How does a binder hold a surface that mixes long, positively charged side chains with exposed leucines and a few acidic groups? Charges need partners to repay the loss of their water, while hydrocarbon needs cover. That is the problem posed by this site on Meiotically up-regulated protein 113, from unclassified Caudoviricetes, and our binder is a nanobody.

The target, possibly one domain of the protein: MNEQRLYLMENSAQLRKIGVAKNPLTRKRQLELASGQRIKILKCWETVGVKALEVERSLHVQYARRRLQGEWFAYIGIPEIEMLSGYDLIECNHDGSIRRRT

The starting nanobody: DVQLVESGGGLVQPGGSLRLSCAYSGSISNIVYIDWYRQAPGKERELVAGINLRIKDPADSTNYADSVKGRFTISRDSAKNTVYLQMNSLKPEDTAVYYCNAERVDGTTEDDYWGQGTQVTVSS

Numbering runs sequentially along each chain, with no antibody scheme. Every structure and outcome here is computed, with effects judged by comparing predicted interfaces rather than by measurement.

At the start, the nanobody's CDR1 loop meets target Arg29, on a helix, and its framework rests against target Glu32, Leu33, Gly36 and Arg38. Its acidic CDR3 loop pairs with target Lys28, Arg38 and Lys40 and reaches the loop bearing target His94. Each round mutates the running best, initially this design.

## Round 1: binder positions 35 and 111

Q: Is predicted binding enhanced by Asp35 to Glu with Asp111 to Glu?

A: No, it is greatly diminished. Asp35 in CDR1 forms a salt bridge with target Arg29, close to the like charge of target Glu32, while Asp111 in CDR3 has no steady contact. The variant cannot be placed reliably. A longer acid at 35 may fit poorly between those charges, though either mutation could be responsible.

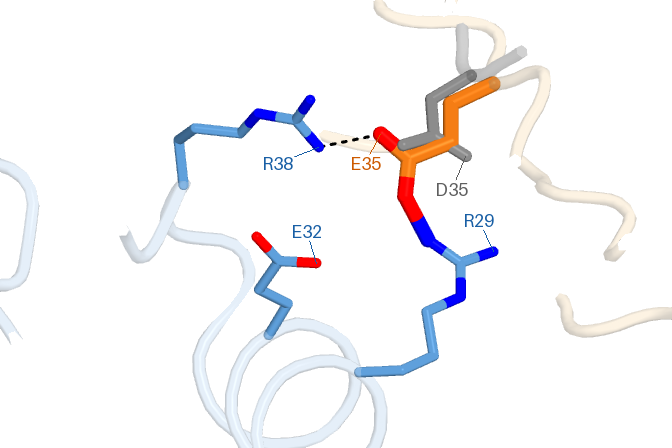
Asp35 to Glu near target Arg29, Glu32 and Arg38, with the old side chain gray, the new one orange and target residues blue. Each close-up shows one of several predicted models, with close polar atoms joined by dashes; the text counts only contacts that most of the models share.

## Round 2: binder positions 33 and 54

Q: How should Tyr33 to Phe with Arg54 to Leu rank against the running best?

A: Far below it, in prediction. Tyr33 in CDR1 lies against target Arg29, and Arg54 in CDR2 has no lasting partner. A hydroxyl and a positive charge go together, and with no dependable pose, the contacts cannot explain the drop.

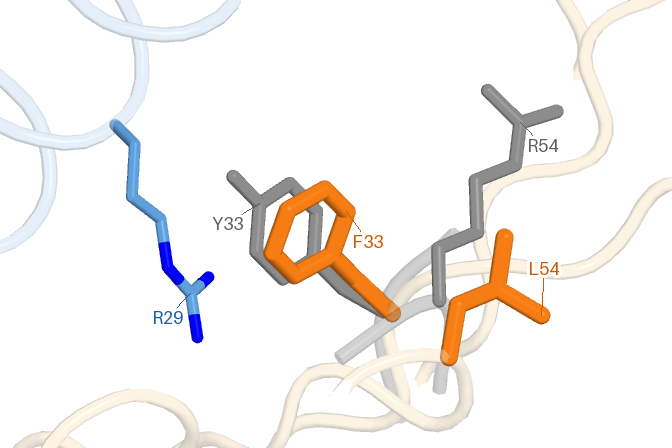
Tyr33 to Phe and Arg54 to Leu, laid onto the earlier pose by target Arg29.

## Round 3: binder positions 33 and 107

Q: Does Tyr33 to Glu with Gly107 to Pro raise, lower or preserve modelled binding?

A: It lowers it sharply, leaving the pose uncertain. Glu removes the ring covering target Arg29. Gly107 in CDR3 makes a backbone-to-backbone hydrogen bond with target His94, which proline, rigid and lacking an amide hydrogen, could disrupt.

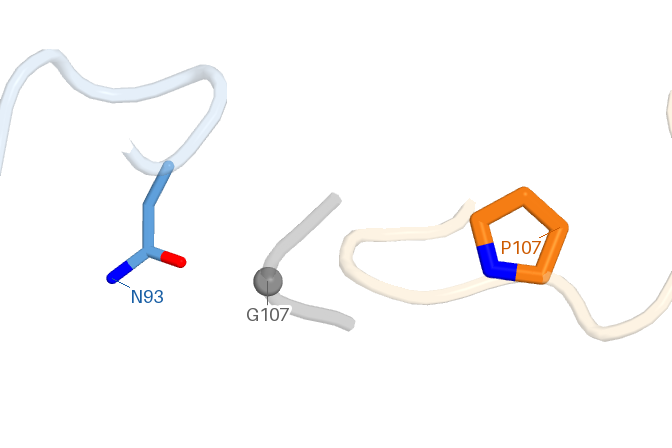
Gly107 to Pro, laid onto the earlier pose near target Asn93.

## Round 4: binder positions 108 and 111

Q: Do Thr108 to Ser and Asp111 to Tyr enhance predicted binding?

A: No, they diminish it. Thr108 in CDR3 rests on target Glu91 and Arg99, whereas Ser only grazes target Asn93 and His94. Position 111 still has no steady partner. Binder Gly107 loses its backbone bond and binder Glu110 its salt bridge to target Lys28, suggesting that CDR3 shifts.

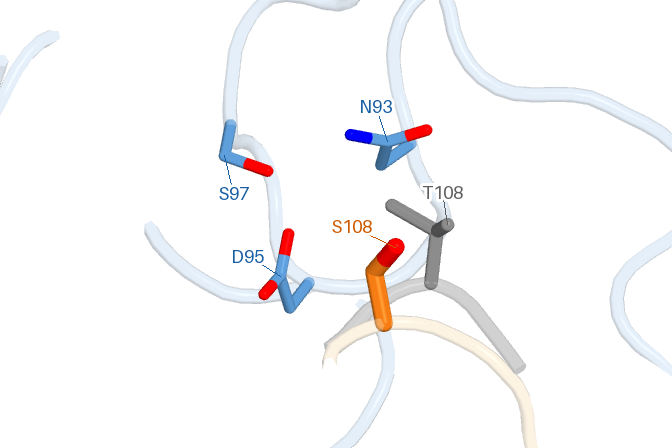
Thr108 to Ser near target Asn93, Asp95 and Ser97, with the old binder laid onto the new pose.

## Round 5: binder positions 33 and 110

Q: Where does Tyr33 to Glu with Glu110 to Tyr rank in expected binding?

A: Far below the running best, with no trustworthy pose. Glu110 in CDR3 pairs with target Lys28 and hydrogen-bonds to target His94 and the backbone of Ile41. Tyr removes that charge, while target Arg29 again loses its covering ring. The two effects cannot be separated.

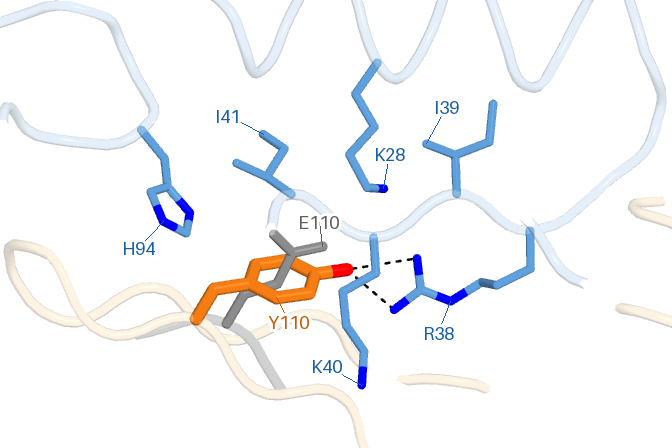
Glu110 to Tyr among target Lys28, Arg38, Ile41 and His94.

## Round 6: binder positions 52 and 110

Q: What do Asn52 to Asp and Glu110 to Asp do to predicted binding?

A: They raise it, and both are carried forward. Position 52 in CDR2 has no steady contact before or after. The shorter Asp110 gives up target Lys28 and Ile41, but keeps the hydrogen bond to target His94 and now packs against it. That closer fit may help, as may extra negative charge facing a basic site.

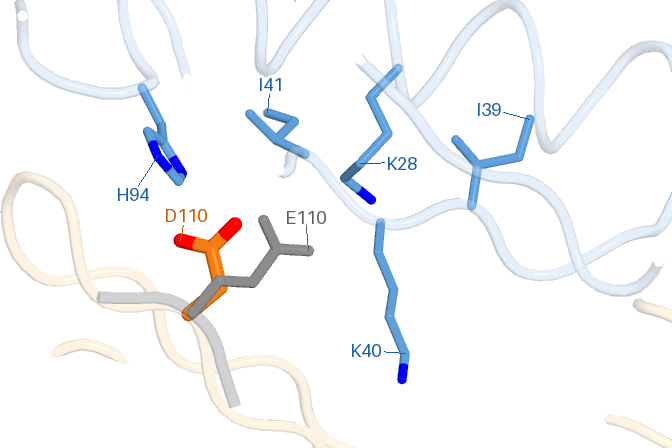
Glu110 to Asp near target Lys28, Ile41 and His94.

## Round 7: binder positions 54 and 105

Q: Is modelled binding enhanced by Arg54 to Tyr with Val105 to Leu?

A: No, it falls steeply. Arg54 now brushes target Leu25, and Tyr brushes target Thr26 instead. Val105 in CDR3 packs against target Leu25, and Leu adds target His94. Binder Tyr33 gains a hydrogen bond to the backbone of target Leu25, and binder Asp52 a salt bridge to target Arg29. These added contacts leave the loss unexplained.

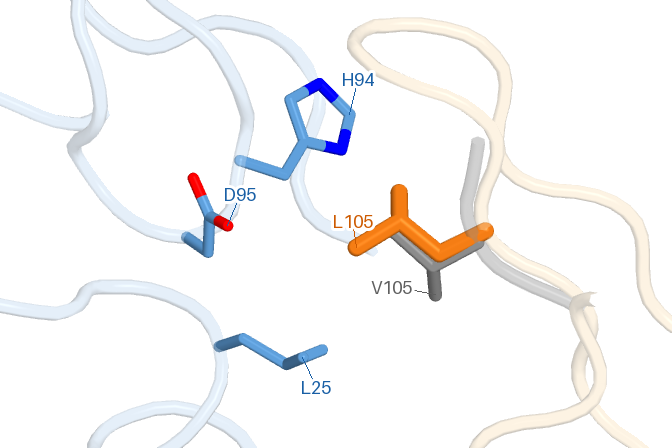
Val105 to Leu near target Leu25, His94 and Asp95.

## Round 8: binder positions 53 and 101

Q: How does Leu53 to Tyr with Asn101 to Met rank against the running best?

A: Above it in predicted binding, so this becomes the running best. Position 53 in CDR2 makes no steady contact either way. In CDR3, Asn101 hardly reaches target Arg38, but Met packs against it, plausibly because a flexible nonpolar chain suits arginine's hydrocarbon stem. Binder Leu47, Arg54 and Thr108 also gain contacts with target Glu32, Thr26 and His94, respectively.

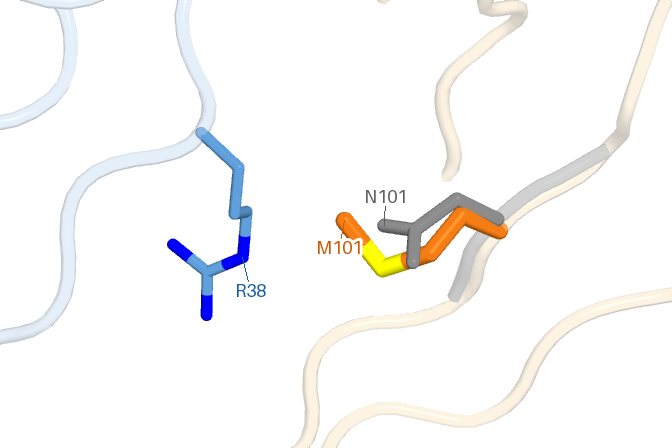
Asn101 to Met beside target Arg38.

## Round 9: binder positions 33 and 54

Q: Does Tyr33 to Phe with Arg54 to Glu raise, lower or preserve expected binding?

A: It roughly preserves it, and the running best stays. Phe still covers target Arg29 and adds target Leu25. Glu54 loses arginine's packing on Leu25 and its hydrogen bond to target Thr26, and binder Thr108 leaves target His94. Gains may offset losses, but neither the hydroxyl nor Arg54 appears indispensable here.

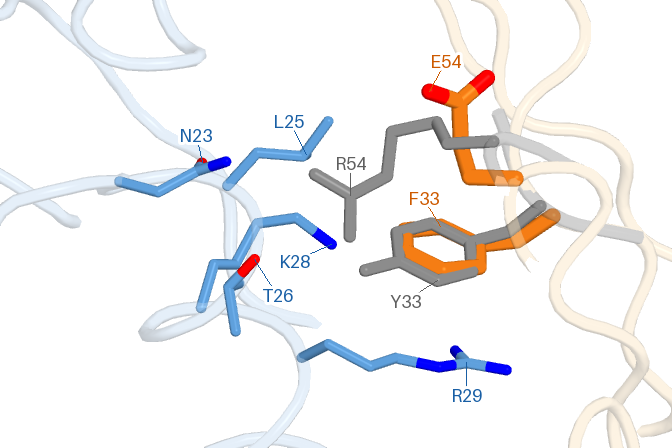
Tyr33 to Phe and Arg54 to Glu near target Leu25, Thr26 and Arg29.

## Round 10: binder positions 103 and 110

Q: Do Glu103 to Asp and Asp110 to Glu enhance predicted binding?

A: No, it is essentially unaltered, and neither is kept. Asp103 in CDR3 retains the salt bridges to target Lys28 and Arg38. Glu110 trades target His94 for those same two residues and the backbone of target Ile41. Both positions stay acidic, and the extra salt bridges bring no net gain.

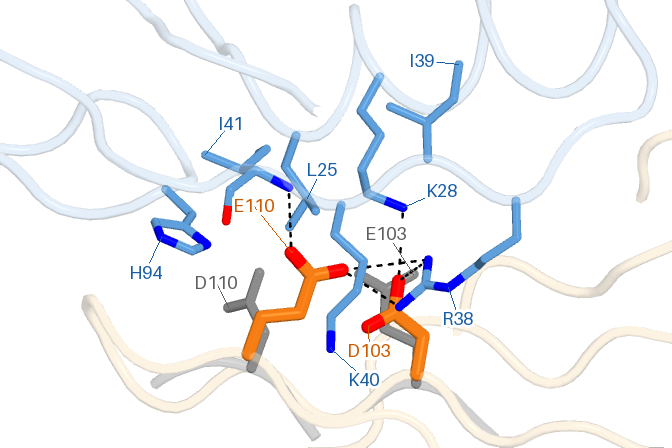
Asp110 to Glu and Glu103 to Asp near target Lys28, Arg38, Ile41 and His94.

## Round 11: binder positions 35 and 105

Q: Where does Asp35 to Trp with Val105 to Leu stand in modelled binding?

A: Far below the running best, without a settled pose. Trp puts a bulky neutral ring where Asp pairs with target Arg29, a plausible cause. Yet Leu105, which enlarges the side chain facing target Leu25, also features in round 7's large drop.

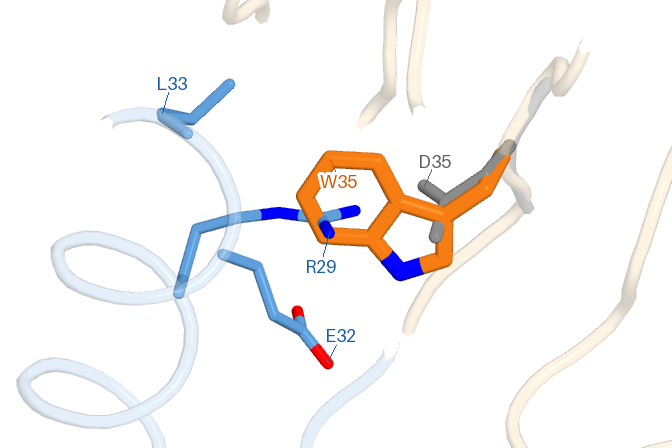
Asp35 to Trp, laid onto the earlier pose near target Arg29, Glu32 and Leu33.

## Round 12: binder positions 33 and 108

Q: Which way do Tyr33 to Leu and Thr108 to Ala move predicted binding?

A: Up, and both join the running best. Leu still packs against target Arg29, so a ring seems unnecessary. Ala108 exchanges threonine's packing on target Glu91, His94 and Arg99 for a backbone hydrogen bond to His94. Binder Leu47 and Glu103 both draw away from target Glu32, which for Glu103 may ease repulsion.

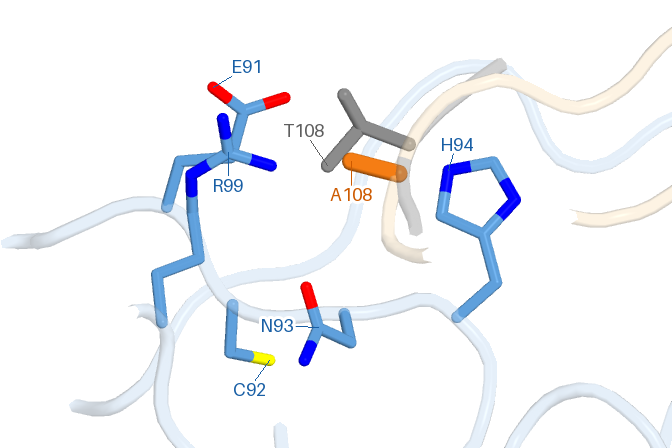
Thr108 to Ala near target Glu91, His94 and Arg99.

## Round 13: binder positions 54 and 107

Q: Is expected binding enhanced by Arg54 to Asn with Gly107 to Leu?

A: No, it is much diminished. Asn54 loses target Leu25 and Thr26. Leu107 loses the backbone bond to target His94 and only skims it and Asn93. Since round 9 tolerates losing Arg54's contacts, suspicion falls more on replacing glycine, whose flexibility may let CDR3 lie close.

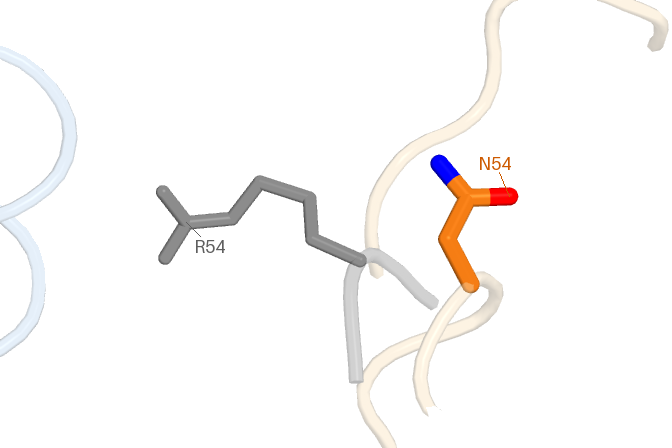
Arg54 to Asn, with the old binder laid onto the new pose and no target residue close enough to draw.

## Round 14: binder positions 101 and 108

Q: How should Met101 to Asn with Ala108 to Thr be ranked?

A: Below the running best in predicted binding. Both restore starting residues. Asn101 scarcely meets target Arg38, Thr108 swaps the backbone bond for its earlier packing, and binder Glu103 again nears target Glu32. This supports Met and Ala as a pair, without apportioning credit.

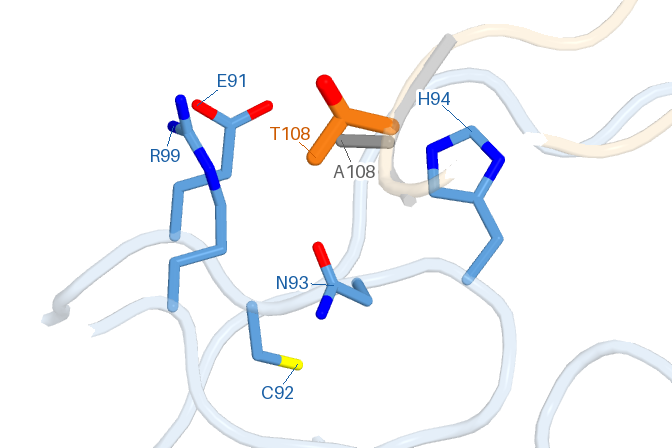
Ala108 to Thr near target Glu91, His94 and Arg99.

## Round 15: binder positions 35 and 108

Q: Does Asp35 to Asn with Ala108 to Gln raise, lower or preserve modelled binding?

A: It lowers it greatly. Asn35 reduces the salt bridge with target Arg29 to a hydrogen bond. Gln108 touches target Glu91, Cys92 and Asn93 and hydrogen-bonds to Arg99, but loses the backbone bond to His94. The new contacts apparently cannot repay what is lost.

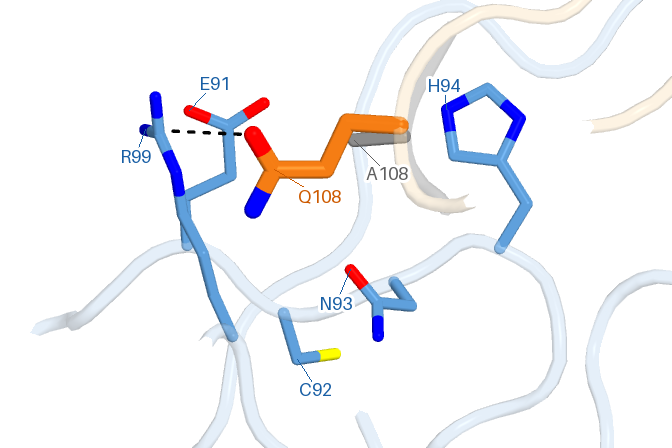
Ala108 to Gln near target Glu91, Cys92, Asn93, His94 and Arg99.

## Round 16: binder positions 110 and 112

Q: Do Asp110 to Glu and Asp112 to Ser enhance predicted binding?

A: No, they diminish it. Asp112 in CDR3, initially paired with target Lys40, now bridges to target Arg38, and Ser keeps only a hydrogen bond. Glu110 reaches Arg38 and the target's Ile41 backbone, but binder Met101 and Glu103 lose their hold on Arg38. As round 10 tolerates Glu110, losing the charge at 112 is the likelier cause.

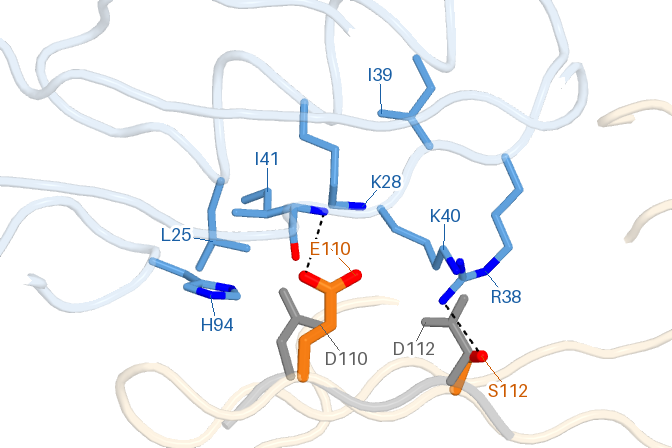
Asp110 to Glu and Asp112 to Ser near target Lys28, Arg38, Lys40, Ile41 and His94.

## Round 17: binder positions 50 and 107

Q: Where does Gly50 to Ser with Gly107 to Leu rank in expected binding?

A: Far below the running best, with no reliable placement. Gly50 in CDR2 just reaches target Arg29, so Ser might crowd it. Leu107 again replaces the glycine bonded to target His94, and either mutation could contribute.

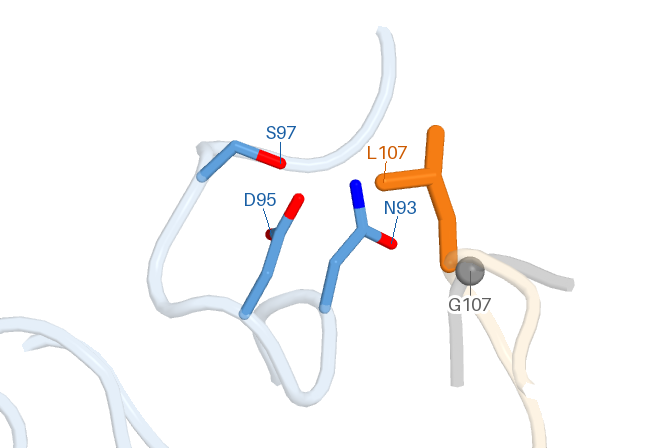
Gly107 to Leu, laid onto the earlier pose near target Asn93, Asp95 and Ser97.

## What the predictions favor

The best design comes from round 12 and carries Tyr33 to Leu, Asn52 to Asp, Leu53 to Tyr, Asn101 to Met, Thr108 to Ala and Glu110 to Asp. Its interface is modelled with confidence, and its predicted binding is far better than the start's.

Its sequence: DVQLVESGGGLVQPGGSLRLSCAYSGSISNIVLIDWYRQAPGKERELVAGIDYRIKDPADSTNYADSVKGRFTISRDSAKNTVYLQMNSLKPEDTAVYYCMAERVDGATDDDYWGQGTQVTVSS

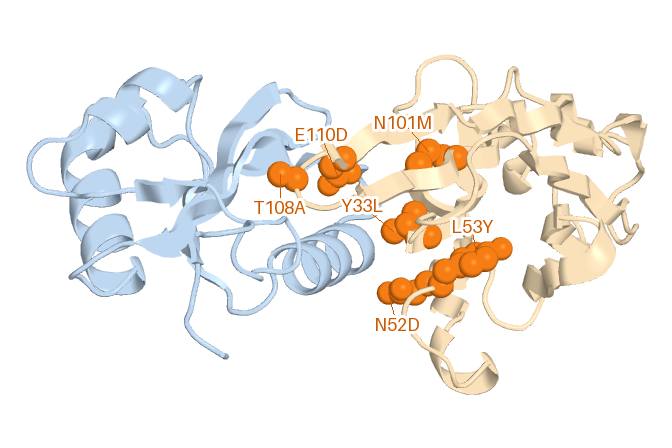
The final complex, with the target pale blue, the binder pale orange and side chains that differ from the start as orange spheres.

So what does this target want? Mutations come in pairs, so each preference is an inference. The predictions favor giving its arginines both a charge partner and nonpolar cover: binder Asp35 and Leu33 for target Arg29, and binder Glu103, Asp112 and Met101 for target Arg38. Glu103 also pairs with target Lys28.

At target His94, they favor the backbone bonds of binder Gly107 and Ala108, with an acid at 110. Smallness alone may not suffice at 108, since the Ser variant fares worse. Binder Val105 covers target Leu25, while framework Tyr37, Leu47 and Asn63 supply contacts that remain untested.

The predictions argue against replacing binder Asp35 or Gly107, putting Glu at 33, enlarging Val105 to Leu, or removing the charge at 110 or 112. Above all, they favor keeping the charge pairs on the target's arginines and the backbone bonds at its His94 over simply adding contacts.